# Changing a nanobody's interface with a Thermodesulfobacterium UPF0235 protein

The target, UPF0235 protein F1847_02835 (possibly one domain of it): MVLEVKVHPEKKKDRVLGYKLPNFLEVELRAKPQNNQANEALKQLLSTIFKISEGQIKIIKGKTQPKKLVNLEGLDQSQFEVYIKKFLKKE

The starting binder, a 124-residue nanobody: QVQLVESGGGLVQAGGSLRLSCAASGRGFSDYTMGWFRQAPGKEREFVAAISLSGGRTYYADSVKGRFTISRDNAKNTVYLQMNSLKPEDTAVYYCAASYWKRGPIPADFAAYWGQGTQVTVSS

A model of the two together, with the target as the first chain:
């Protein structure tokens, strides 16, 4: 599925600020925006949330912008909702 | 799939107190961040307060800090707003909201479900 993600780099912690259905996520990352660091940290965070490999995660638009379109290969809408709710209950 | 109904609004003199309630029906109340917003005539709806899923974290607009207290009772599927030291500028329709926003004040576009609102009028 395609996810819309708004990224806030250079924060204290990698974490989810919130989400909107069907496919919007807002996150904070410790990583700097330069040299693809934030994009790699984003893939690591999404891999942890959705239990998919980083190879299944591709930024298809907005690589240099805070708002990105991200393809999550092998994830559907129901899996997105289950995983994100489960992750947020633990944080 | 949650329905929200506010109550406890009314007319009160400046310096007075009111307690608003928001009863939730449907599923998953404990999975939502709950909040209160308000809208005065001719103004945009503004954030007032939010409370985390467990009640362990609370957030307030600067205009209400120290005067308003948000709380929740997950066993009763209810969220409350205790409003003390009320001022005429607190006059508004107050809305309960449920959100998937986890940290900080709830952006209005992140409110997934809204109540119908309850009027609060503070006379001088």
């Amino acid at each position: 599925m395609v996810l819309e993600v708004k990224v806030h780099p250079e924060k204290k912690k990698d974490r989810v600020l919130g989400y909107k259905l069907p496919n919007f996520l807002e996150v904070e990352l410790r990583a700097k925006p330069q040299n693809n660091q934030a994009n790699e940290a984003l893939k690591q965070l999404l891999s942890t949330i959705f239990k998919i490999s980083e190879g299944q995660i591709k930024i298809i638009k907005g690589k240099t912008q805070p708002k990105k379109l991200v393809n999550l290969e092998g994830l559907d809408q129901s899996q997105f909702e289950v995983y994100i709710k489960k992750f947020l209950k633990k944080e | 799939q949650v329905q929200l109904v506010e109550s406890g609004g009314g007319l009160v003199q400046a310096g007075g107190s009111l307690r608003l309630s928001c009863a939730a029906s449907g599923r998953g109340f404990s999975d939502y961040t709950m909040g209160w917003f308000r809208q005065a005539p001719g103004k945009e709806r503004e954030f007032v307060a939010a409370i985390s899923l467990s009640g362990g974290r609370t957030y307030y607009a600067d205009s209400v800090k120290g005067r308003f207290t948000i709380s929740r009772d997950n066993a009763k599927n209810t969220v409350y707003l205790q409003m003390n030291s009320l001022k005429p500028e607190d006059t508004a329709v107050y809305y309960c909201a449920a959100s998937y926003w986890k940290r900080g004040p709830i952006p209005a576009d992140f409110a997934a479900y809204w109540g119908q609102g309850t009027q609060v009028t503070v006379s001088s």

The site combined strand residues of the target (Arg15 to Lys20, Phe24, Glu26) with helical ones (Glu81, Lys85, Leu88, Lys89) and Glu91 in a loop. The starting binder's CDR3 lay mostly against the strands, while Asp31 in CDR1 and Leu53 in CDR2 met the target's Lys89. Numbering is sequential along each chain and follows no antibody scheme.

All structures and outcomes here came from a prediction model, so real binding may differ. Each variant was made from, and compared with, the best design up to that point, called the parent.

## 1. Arg57Ser + Trp101Glu + Asp109Trp

In CDR3, Trp101 rested against the target's Leu17, Gly18 and Glu26, and Asp109 formed a salt bridge with Lys20. Arg57, in CDR2, had no lasting contact.

With these changes, predicted binding came out weaker than the parent's. The variant had no reliable placement on the target. Putting an acid near Glu26 in place of a large ring may have hurt, but no change was isolated.

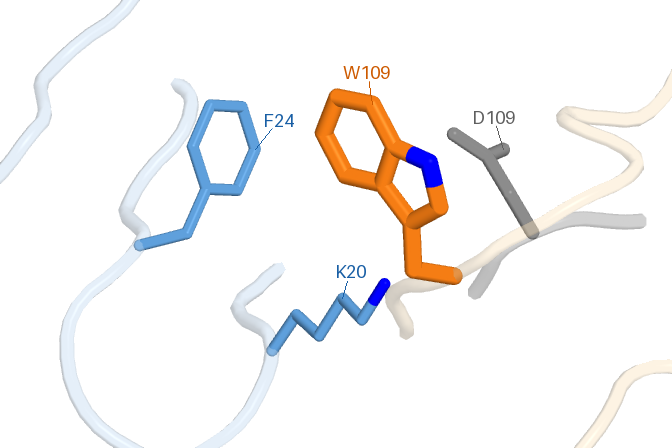
Asp109Trp beside the target's Lys20 and Phe24, with the old side chain gray, the new one orange and target residues blue. Only one of the repeated predictions is pictured each time, with dashes for its possible hydrogen bonds; only those that persist from model to model count as bonds in the text.

## 2. Asp109Glu

This kept the charge that paired with the target's Lys20 but lengthened the side chain by one carbon.

The computed verdict was impaired binding, and no dependable complex emerged. Matching the charge was apparently not enough, though there were no contacts to show why.

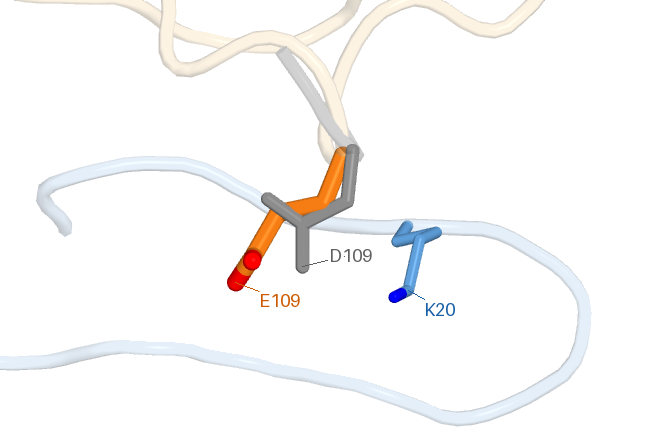
Asp109Glu next to the target's Lys20.

## 3. Gly56Ser + Tyr100Gly + Lys102Arg

Gly56, in CDR2, made no consistent contact. In CDR3, Tyr100 leaned on the target's Tyr19, Leu21 and Lys85. Lys102 shared a backbone hydrogen bond with Leu17, bonded to the backbone of Leu88, and touched Leu88 and Glu91.

The variant showed a large gain in predicted affinity and became the parent. Gly100 made a backbone-to-backbone hydrogen bond with the target's Tyr19, Arg102 kept the Leu17 bond and Leu88 packing, and Ser56 stayed out of the interface. In CDR1, Ser30 and Tyr32 gained hydrogen bonds to Lys89 and Lys85 respectively, while CDR3's Arg103 reached Leu17. Removing the ring may have let both loops settle, though this variant alone could not establish that.

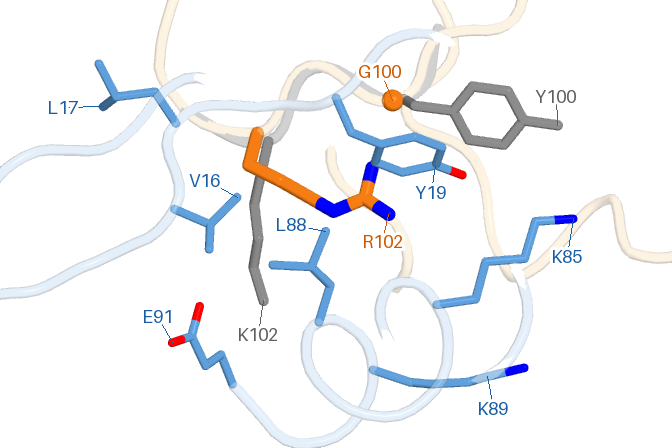
Lys102Arg and Tyr100Gly with the target's Leu17, Tyr19, Lys85, Leu88 and neighbors.

## 4. Gly100Tyr + Arg103Gln

Gly100 held the backbone bond to the target's Tyr19. Arg103 lay against Leu17 and the similarly charged Arg15.

With this pair, modelled binding came out much weaker. Gln103 hydrogen-bonded to the target's Arg15 and the Leu17 backbone, and Tyr100 regained its old packing. However, the Tyr19 backbone bond and the bonds from binder Ser30 and Tyr32 disappeared, which probably outweighed any relief of charge repulsion.

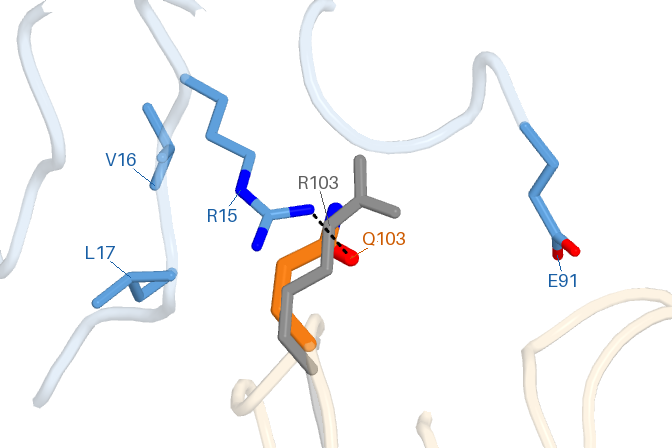
Arg103Gln near the target's Arg15, Val16, Leu17 and Glu91.

## 5. Asp31Gln

Asp31, in CDR1, formed a salt bridge with the target's Lys89.

Once it was replaced, the prediction was a severe impairment. Gln31 only grazed the target's Lys85, and the binder's Ser30 lost its bond to Lys89. The acid seemed to anchor CDR1 to these lysines in a way the longer, neutral amide could not.

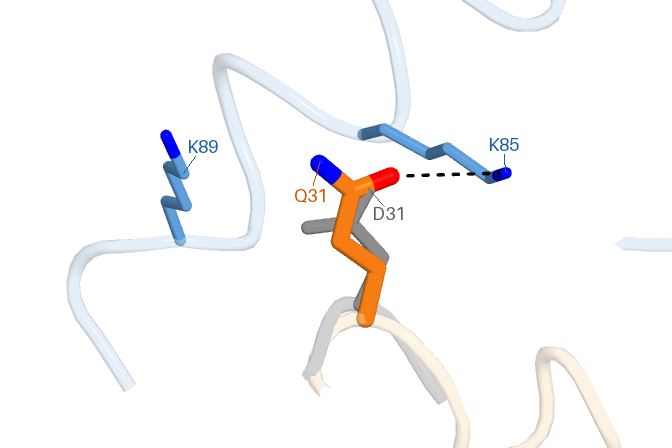
Asp31Gln with the target's Lys85 and Lys89.

## 6. Ser30Glu + Arg102Tyr + Phe110Asp

Ser30 bonded to the target's Lys89, and Arg102 engaged Leu17 and Leu88. Phe110, in CDR3, covered Gly18, Tyr19, Lys20, Phe24 and Glu26.

This variant suffered a large loss in computed affinity, with no trustworthy binding position. Replacing a broadly packed ring with an acid near the target's Glu26 was one plausible cause among the three.

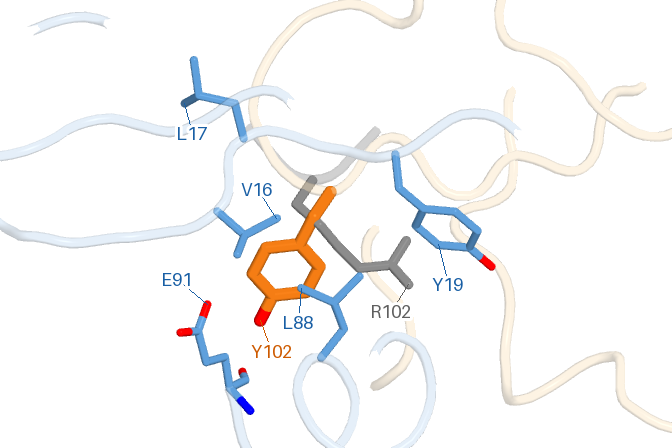
Arg102Tyr among the target's Val16, Leu17, Tyr19, Leu88 and Glu91.

## 7. Tyr32Arg + Gly100Ile

Tyr32 both packed against and hydrogen-bonded to the target's Lys85, while Gly100 paired with the Tyr19 backbone.

With both replaced, binding was predicted to be far weaker, and the model could not place the binder convincingly. Arginine may have been repelled by Lys85, or the branched isoleucine may have crowded the strand.

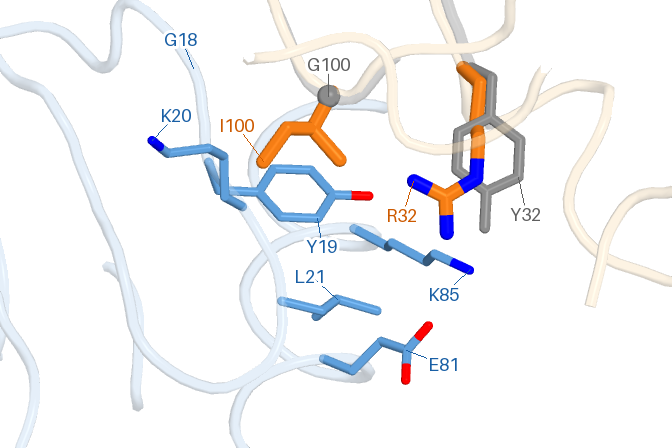
Gly100Ile and Tyr32Arg overlaid on the parent's pose, near the target's Tyr19, Leu21, Glu81 and Lys85.

## 8. Trp101Asn + Arg102Tyr

Trp101 lay on the target's Leu17 and Glu26. Arg102 bonded to the Leu17 backbone and touched Leu88.

The modelled verdict was a major impairment, without a well-defined complex. Asparagine offers little of tryptophan's nonpolar surface, and tyrosine is stiffer than arginine, so either could have disturbed the fit around Leu17.

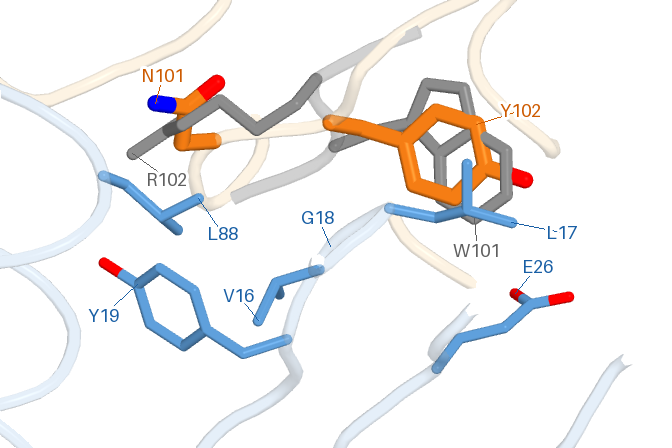
Arg102Tyr and Trp101Asn around the target's Leu17, Gly18, Glu26 and Leu88.

## 9. Gly100Tyr

Here the glycine bonded to the target's Tyr19 backbone was reverted on its own.

Predicted affinity fell sharply. Tyr100 packed against the target's Tyr19 and Leu21, and binder Arg103 gained a backbone bond to Leu17. But the Tyr19 bond, the Ser30 and Tyr32 hydrogen bonds, and Phe110's contact with target Gly18 were all lost. This isolated glycine's value and suggested that a ring here shifted the binder enough to disturb even CDR1.

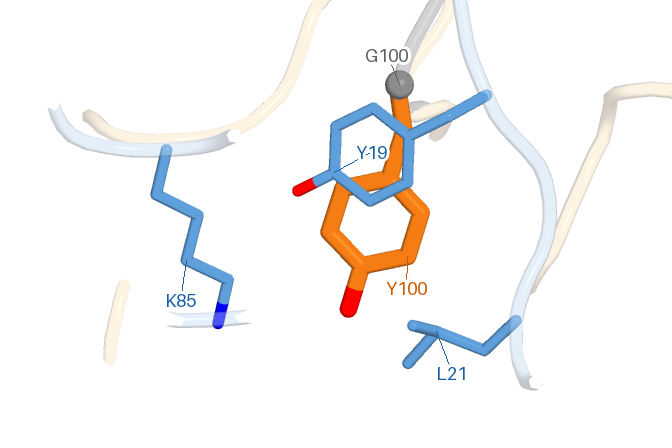
Gly100Tyr with the target's Tyr19, Leu21 and Lys85.

## 10. Gly100Pro + Arg103Leu + Phe110Leu

Gly100 paired with the target's Tyr19, Arg103 touched Arg15 and Leu17, and Phe110 spanned the patch around Phe24.

With these three, computed binding came out much weaker, and no credible arrangement was found. Proline restricts the backbone and lacks an amide hydrogen, which could have spoiled pairing with the strand. The leucines may also have contributed.

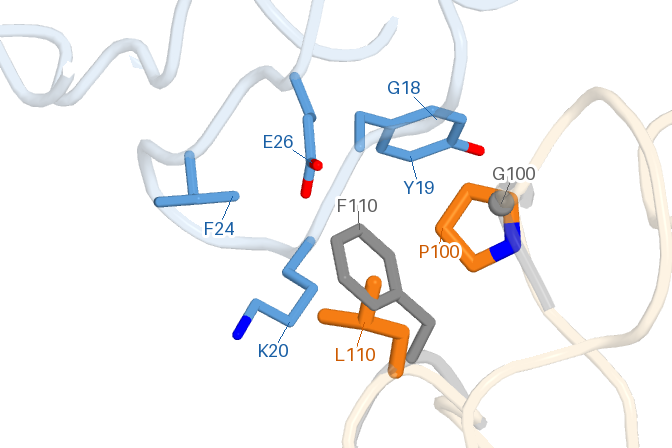
Phe110Leu and Gly100Pro overlaid on the parent's pose, by the target's Gly18, Tyr19, Lys20, Phe24 and Glu26.

## 11. Gly100Tyr + Arg102Ala + Arg103Tyr

Gly100 and Arg102 made the backbone bonds to the target's Tyr19 and Leu17, Arg102 also touched Leu88, and Arg103 lay on Arg15 and Leu17.

The predicted result was impaired binding. Both backbone bonds survived, so tyrosine at 100 did not strictly forbid pairing. Tyr103 packed along the target's Arg15 to Leu17 and bonded to Glu91, while binder Leu53 and Arg57 picked up Lys89 and Glu91. However, Ala102 no longer reached Leu88, Tyr32 lost its Lys85 bond and Phe110 left Gly18. The drop was milder than for Gly100Tyr alone, suggesting partial compensation by the other changes.

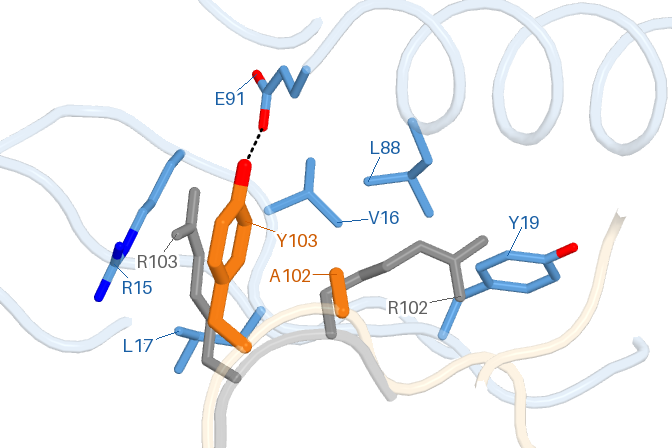
Arg103Tyr and Arg102Ala near the target's Arg15, Leu17, Leu88 and Glu91.

## 12. Gly100Tyr + Asp109Ser + Phe110Asp

Gly100 bonded to the target's Tyr19, Asp109 paired with Lys20, and Phe110 packed on the surrounding strands.

The variant showed a steep loss in modelled affinity, and its position on the target was uncertain. Gly100Tyr had been costly by itself, so little could be inferred about the other two.

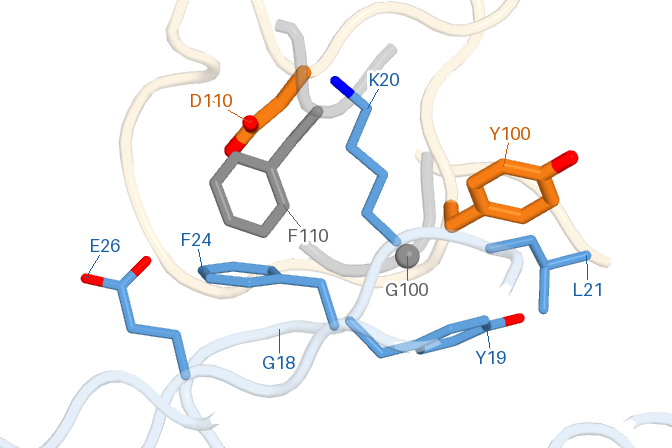
Phe110Asp and Gly100Tyr with the target's Gly18 to Leu21, Phe24 and Glu26.

## 13. Arg102Met + Asp109Ser

Arg102 bonded to the target's Leu17 backbone and leaned on Leu88. Asp109 supplied the salt bridge to Lys20.

With this pair, predicted binding came out stronger, and both changes were carried forward. Met102 kept the backbone bond and packed against both leucines, Ser109 only brushed Lys20, and binder Leu53 settled against Lys89. A flexible, nonpolar chain plausibly suited the space between the leucines. Credit could not be divided, but the Lys20 salt bridge appeared dispensable here.

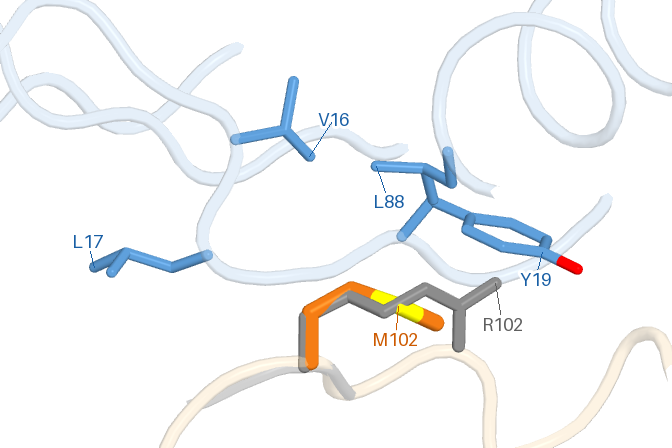
Arg102Met among the target's Val16, Leu17, Tyr19 and Leu88.

## 14. Asp31Leu + Tyr32Phe + Leu53Phe

Asp31 touched the target's Lys85 and paired with Lys89, Tyr32 bonded to Lys85, and Leu53 rested on Lys89.

The computed verdict was heavily impaired binding. Leu31 packed on both lysines and Phe53 on the target's Leu88 and Lys89, but Phe32 only skimmed Tyr19 and Lys85. The salt bridge and the Ser30 and Tyr32 hydrogen bonds were gone. Nonpolar packing seemed a poor substitute for polar partners to the lysines.

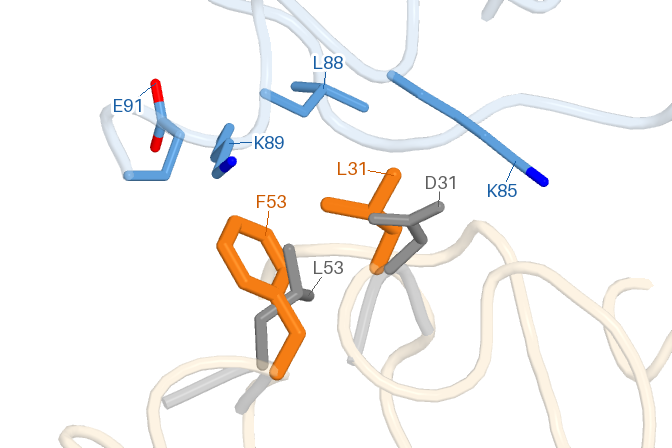
Asp31Leu and Leu53Phe beside the target's Lys85, Leu88, Lys89 and Glu91.

## 15. Ser30Arg + Tyr32Val

The hydroxyl-bearing Ser30 and Tyr32 hydrogen-bonded to the target's Lys89 and Lys85, respectively.

This variant brought a large loss in expected affinity. Arg30 made only slight contact with the target's Lys89, and Val32 with Tyr19. Arginine probably faced charge repulsion, and valine was likely too short to reach Lys85, with no polar group to offer.

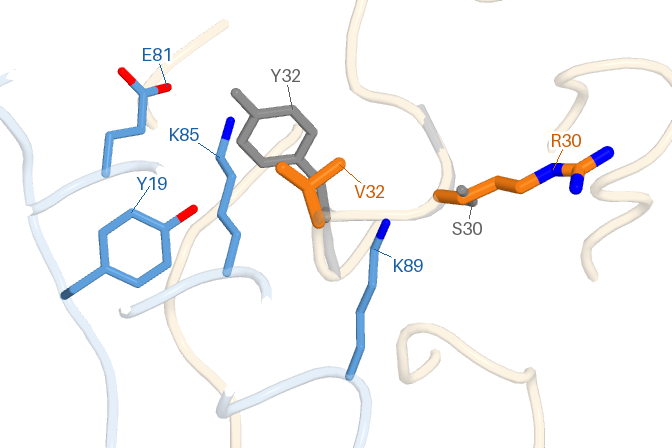
Tyr32Val and Ser30Arg with the target's Tyr19, Glu81, Lys85 and Lys89.

## 16. Leu53Tyr + Ser109Asp

Leu53 packed against the target's Lys89, while Ser109 hardly met Lys20.

With these changes, modelled binding came out far weaker. Asp109 restored the salt bridge, and Tyr53 packed on Lys89 and bonded to its backbone, but binder Ser30 lost its bond to that lysine. The bulkier ring may have disturbed CDR1's hold, although the aspartate could not be excluded as a cause.

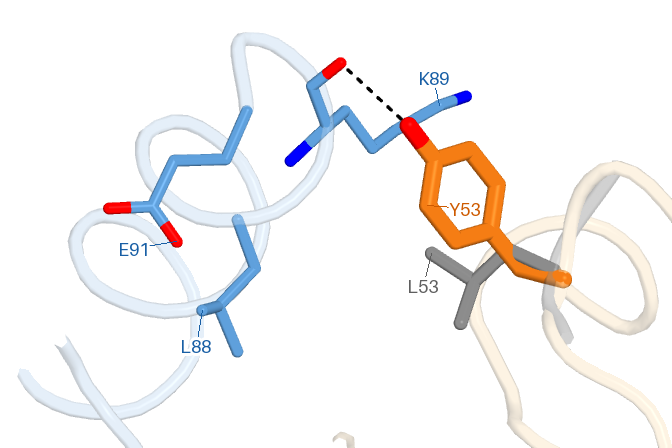
Leu53Tyr by the target's Leu88, Lys89 and Glu91.

## 17. Arg103Tyr

Arg103 packed on the target's Leu17 and Arg15, bringing two positive charges close together.

The predicted verdict was an improvement, and this variant became the parent. Tyr103 kept both contacts without the like charge. Relief of repulsion was the likely benefit, and an aromatic ring is also a good partner for arginine and leucine.

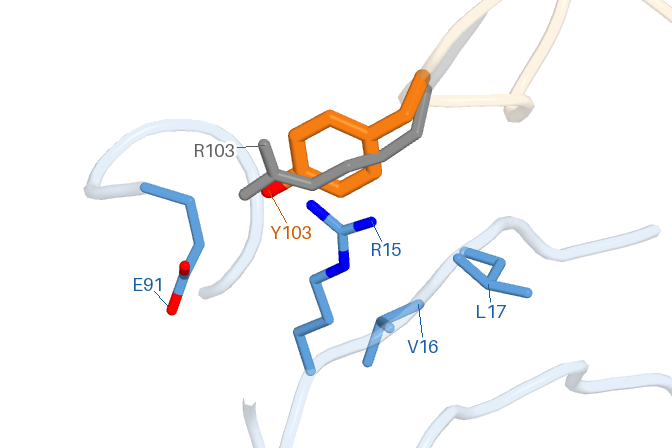
Arg103Tyr with the target's Arg15, Val16, Leu17 and Glu91.

## 18. Phe110Trp

Phe110 sat against the target's Gly18, Tyr19, Lys20 and Phe24.

The variant showed a loss in computed affinity. Trp110 kept those contacts and added the target's Glu26. Binder Asp31 gained a salt bridge to Lys85, while Tyr32 stopped packing on it. The larger ring may have nudged the binder, but the contacts did not clearly explain the decline.

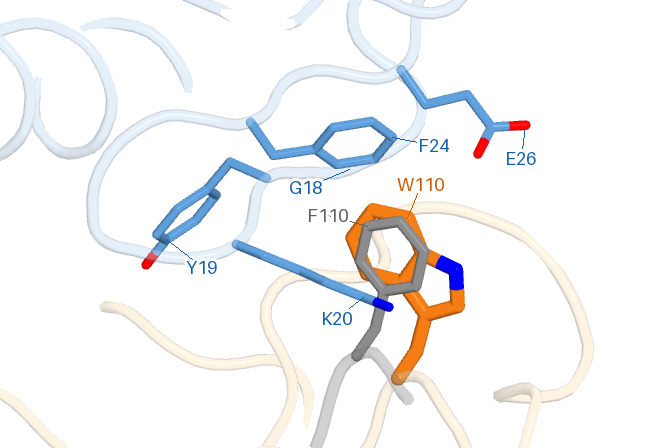
Phe110Trp against the target's Gly18, Tyr19, Lys20, Phe24 and Glu26.

## 19. Tyr103Phe + Phe110Ser

Tyr103 lay on the target's Arg15 and Leu17, and Phe110 on Gly18 to Lys20 and Phe24.

With this pair, predicted binding came out much weaker. Phe103 kept the same packing, but Ser110 touched only Lys20, and the binder's Trp101 took up contacts with Tyr19, Lys20 and Phe24. Losing the ring at 110 was the likelier cause, with Trp101 apparently unable to compensate.

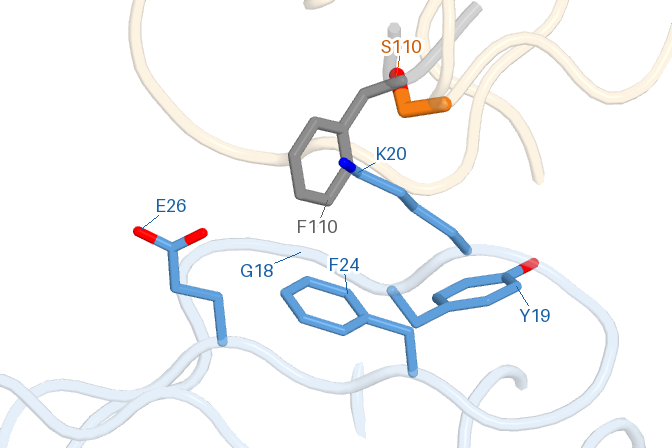
Phe110Ser by the target's Gly18, Tyr19, Lys20, Phe24 and Glu26.

## What this target wants from a binder

The best design was variant 17, carrying Gly56Ser + Tyr100Gly + Lys102Met + Arg103Tyr + Asp109Ser relative to the start. Its interface was modelled confidently, and its predicted binding was far stronger than the starting design's.

Final sequence: QVQLVESGGGLVQAGGSLRLSCAASGRGFSDYTMGWFRQAPGKEREFVAAISLSGSRTYYADSVKGRFTISRDNAKNTVYLQMNSLKPEDTAVYYCAASGWMYGPIPASFAAYWGQGTQVTVSS

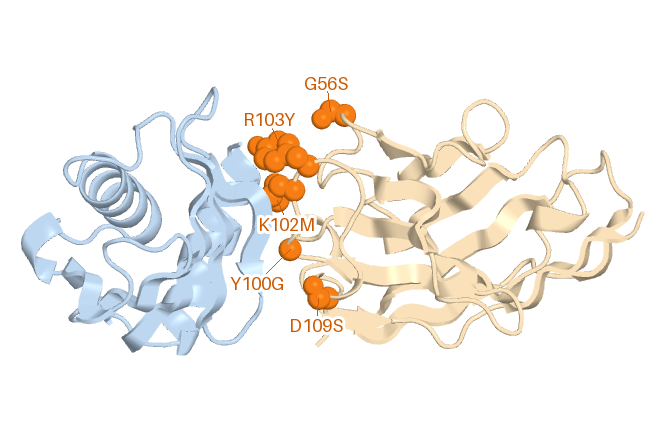
The final complex, with the target pale blue, the binder pale orange and side chains that differ from the start as orange spheres.

Along the target's strands, the predictions favored backbone pairing by CDR3, from binder position 100 to Tyr19 and from 102 to Leu17, with glycine at 100. Around those bonds they favored uncharged packing: Trp101 on Leu17 and Glu26, a flexible Met102 against Leu17 and Leu88, Tyr103 on Arg15 and Leu17, and Phe110 on Gly18 to Lys20 and Phe24. The preferences at 101 and 102 rested on combined changes and were less certain.

On the helix, the predictions favored polar partners for the target's Lys85 and Lys89: the hydroxyls of binder Ser30 and Tyr32 and the negative charge of Asp31, with Leu53 packed alongside. A salt bridge to Lys20 was not required, and Ser56 had no evident role.

They disfavored bulk at 100, a positive charge facing the target's Arg15, loss of CDR1's polar groups, and the larger or smaller residues tried at 110. New contacts seldom made up for disturbing CDR1's hold on the two lysines.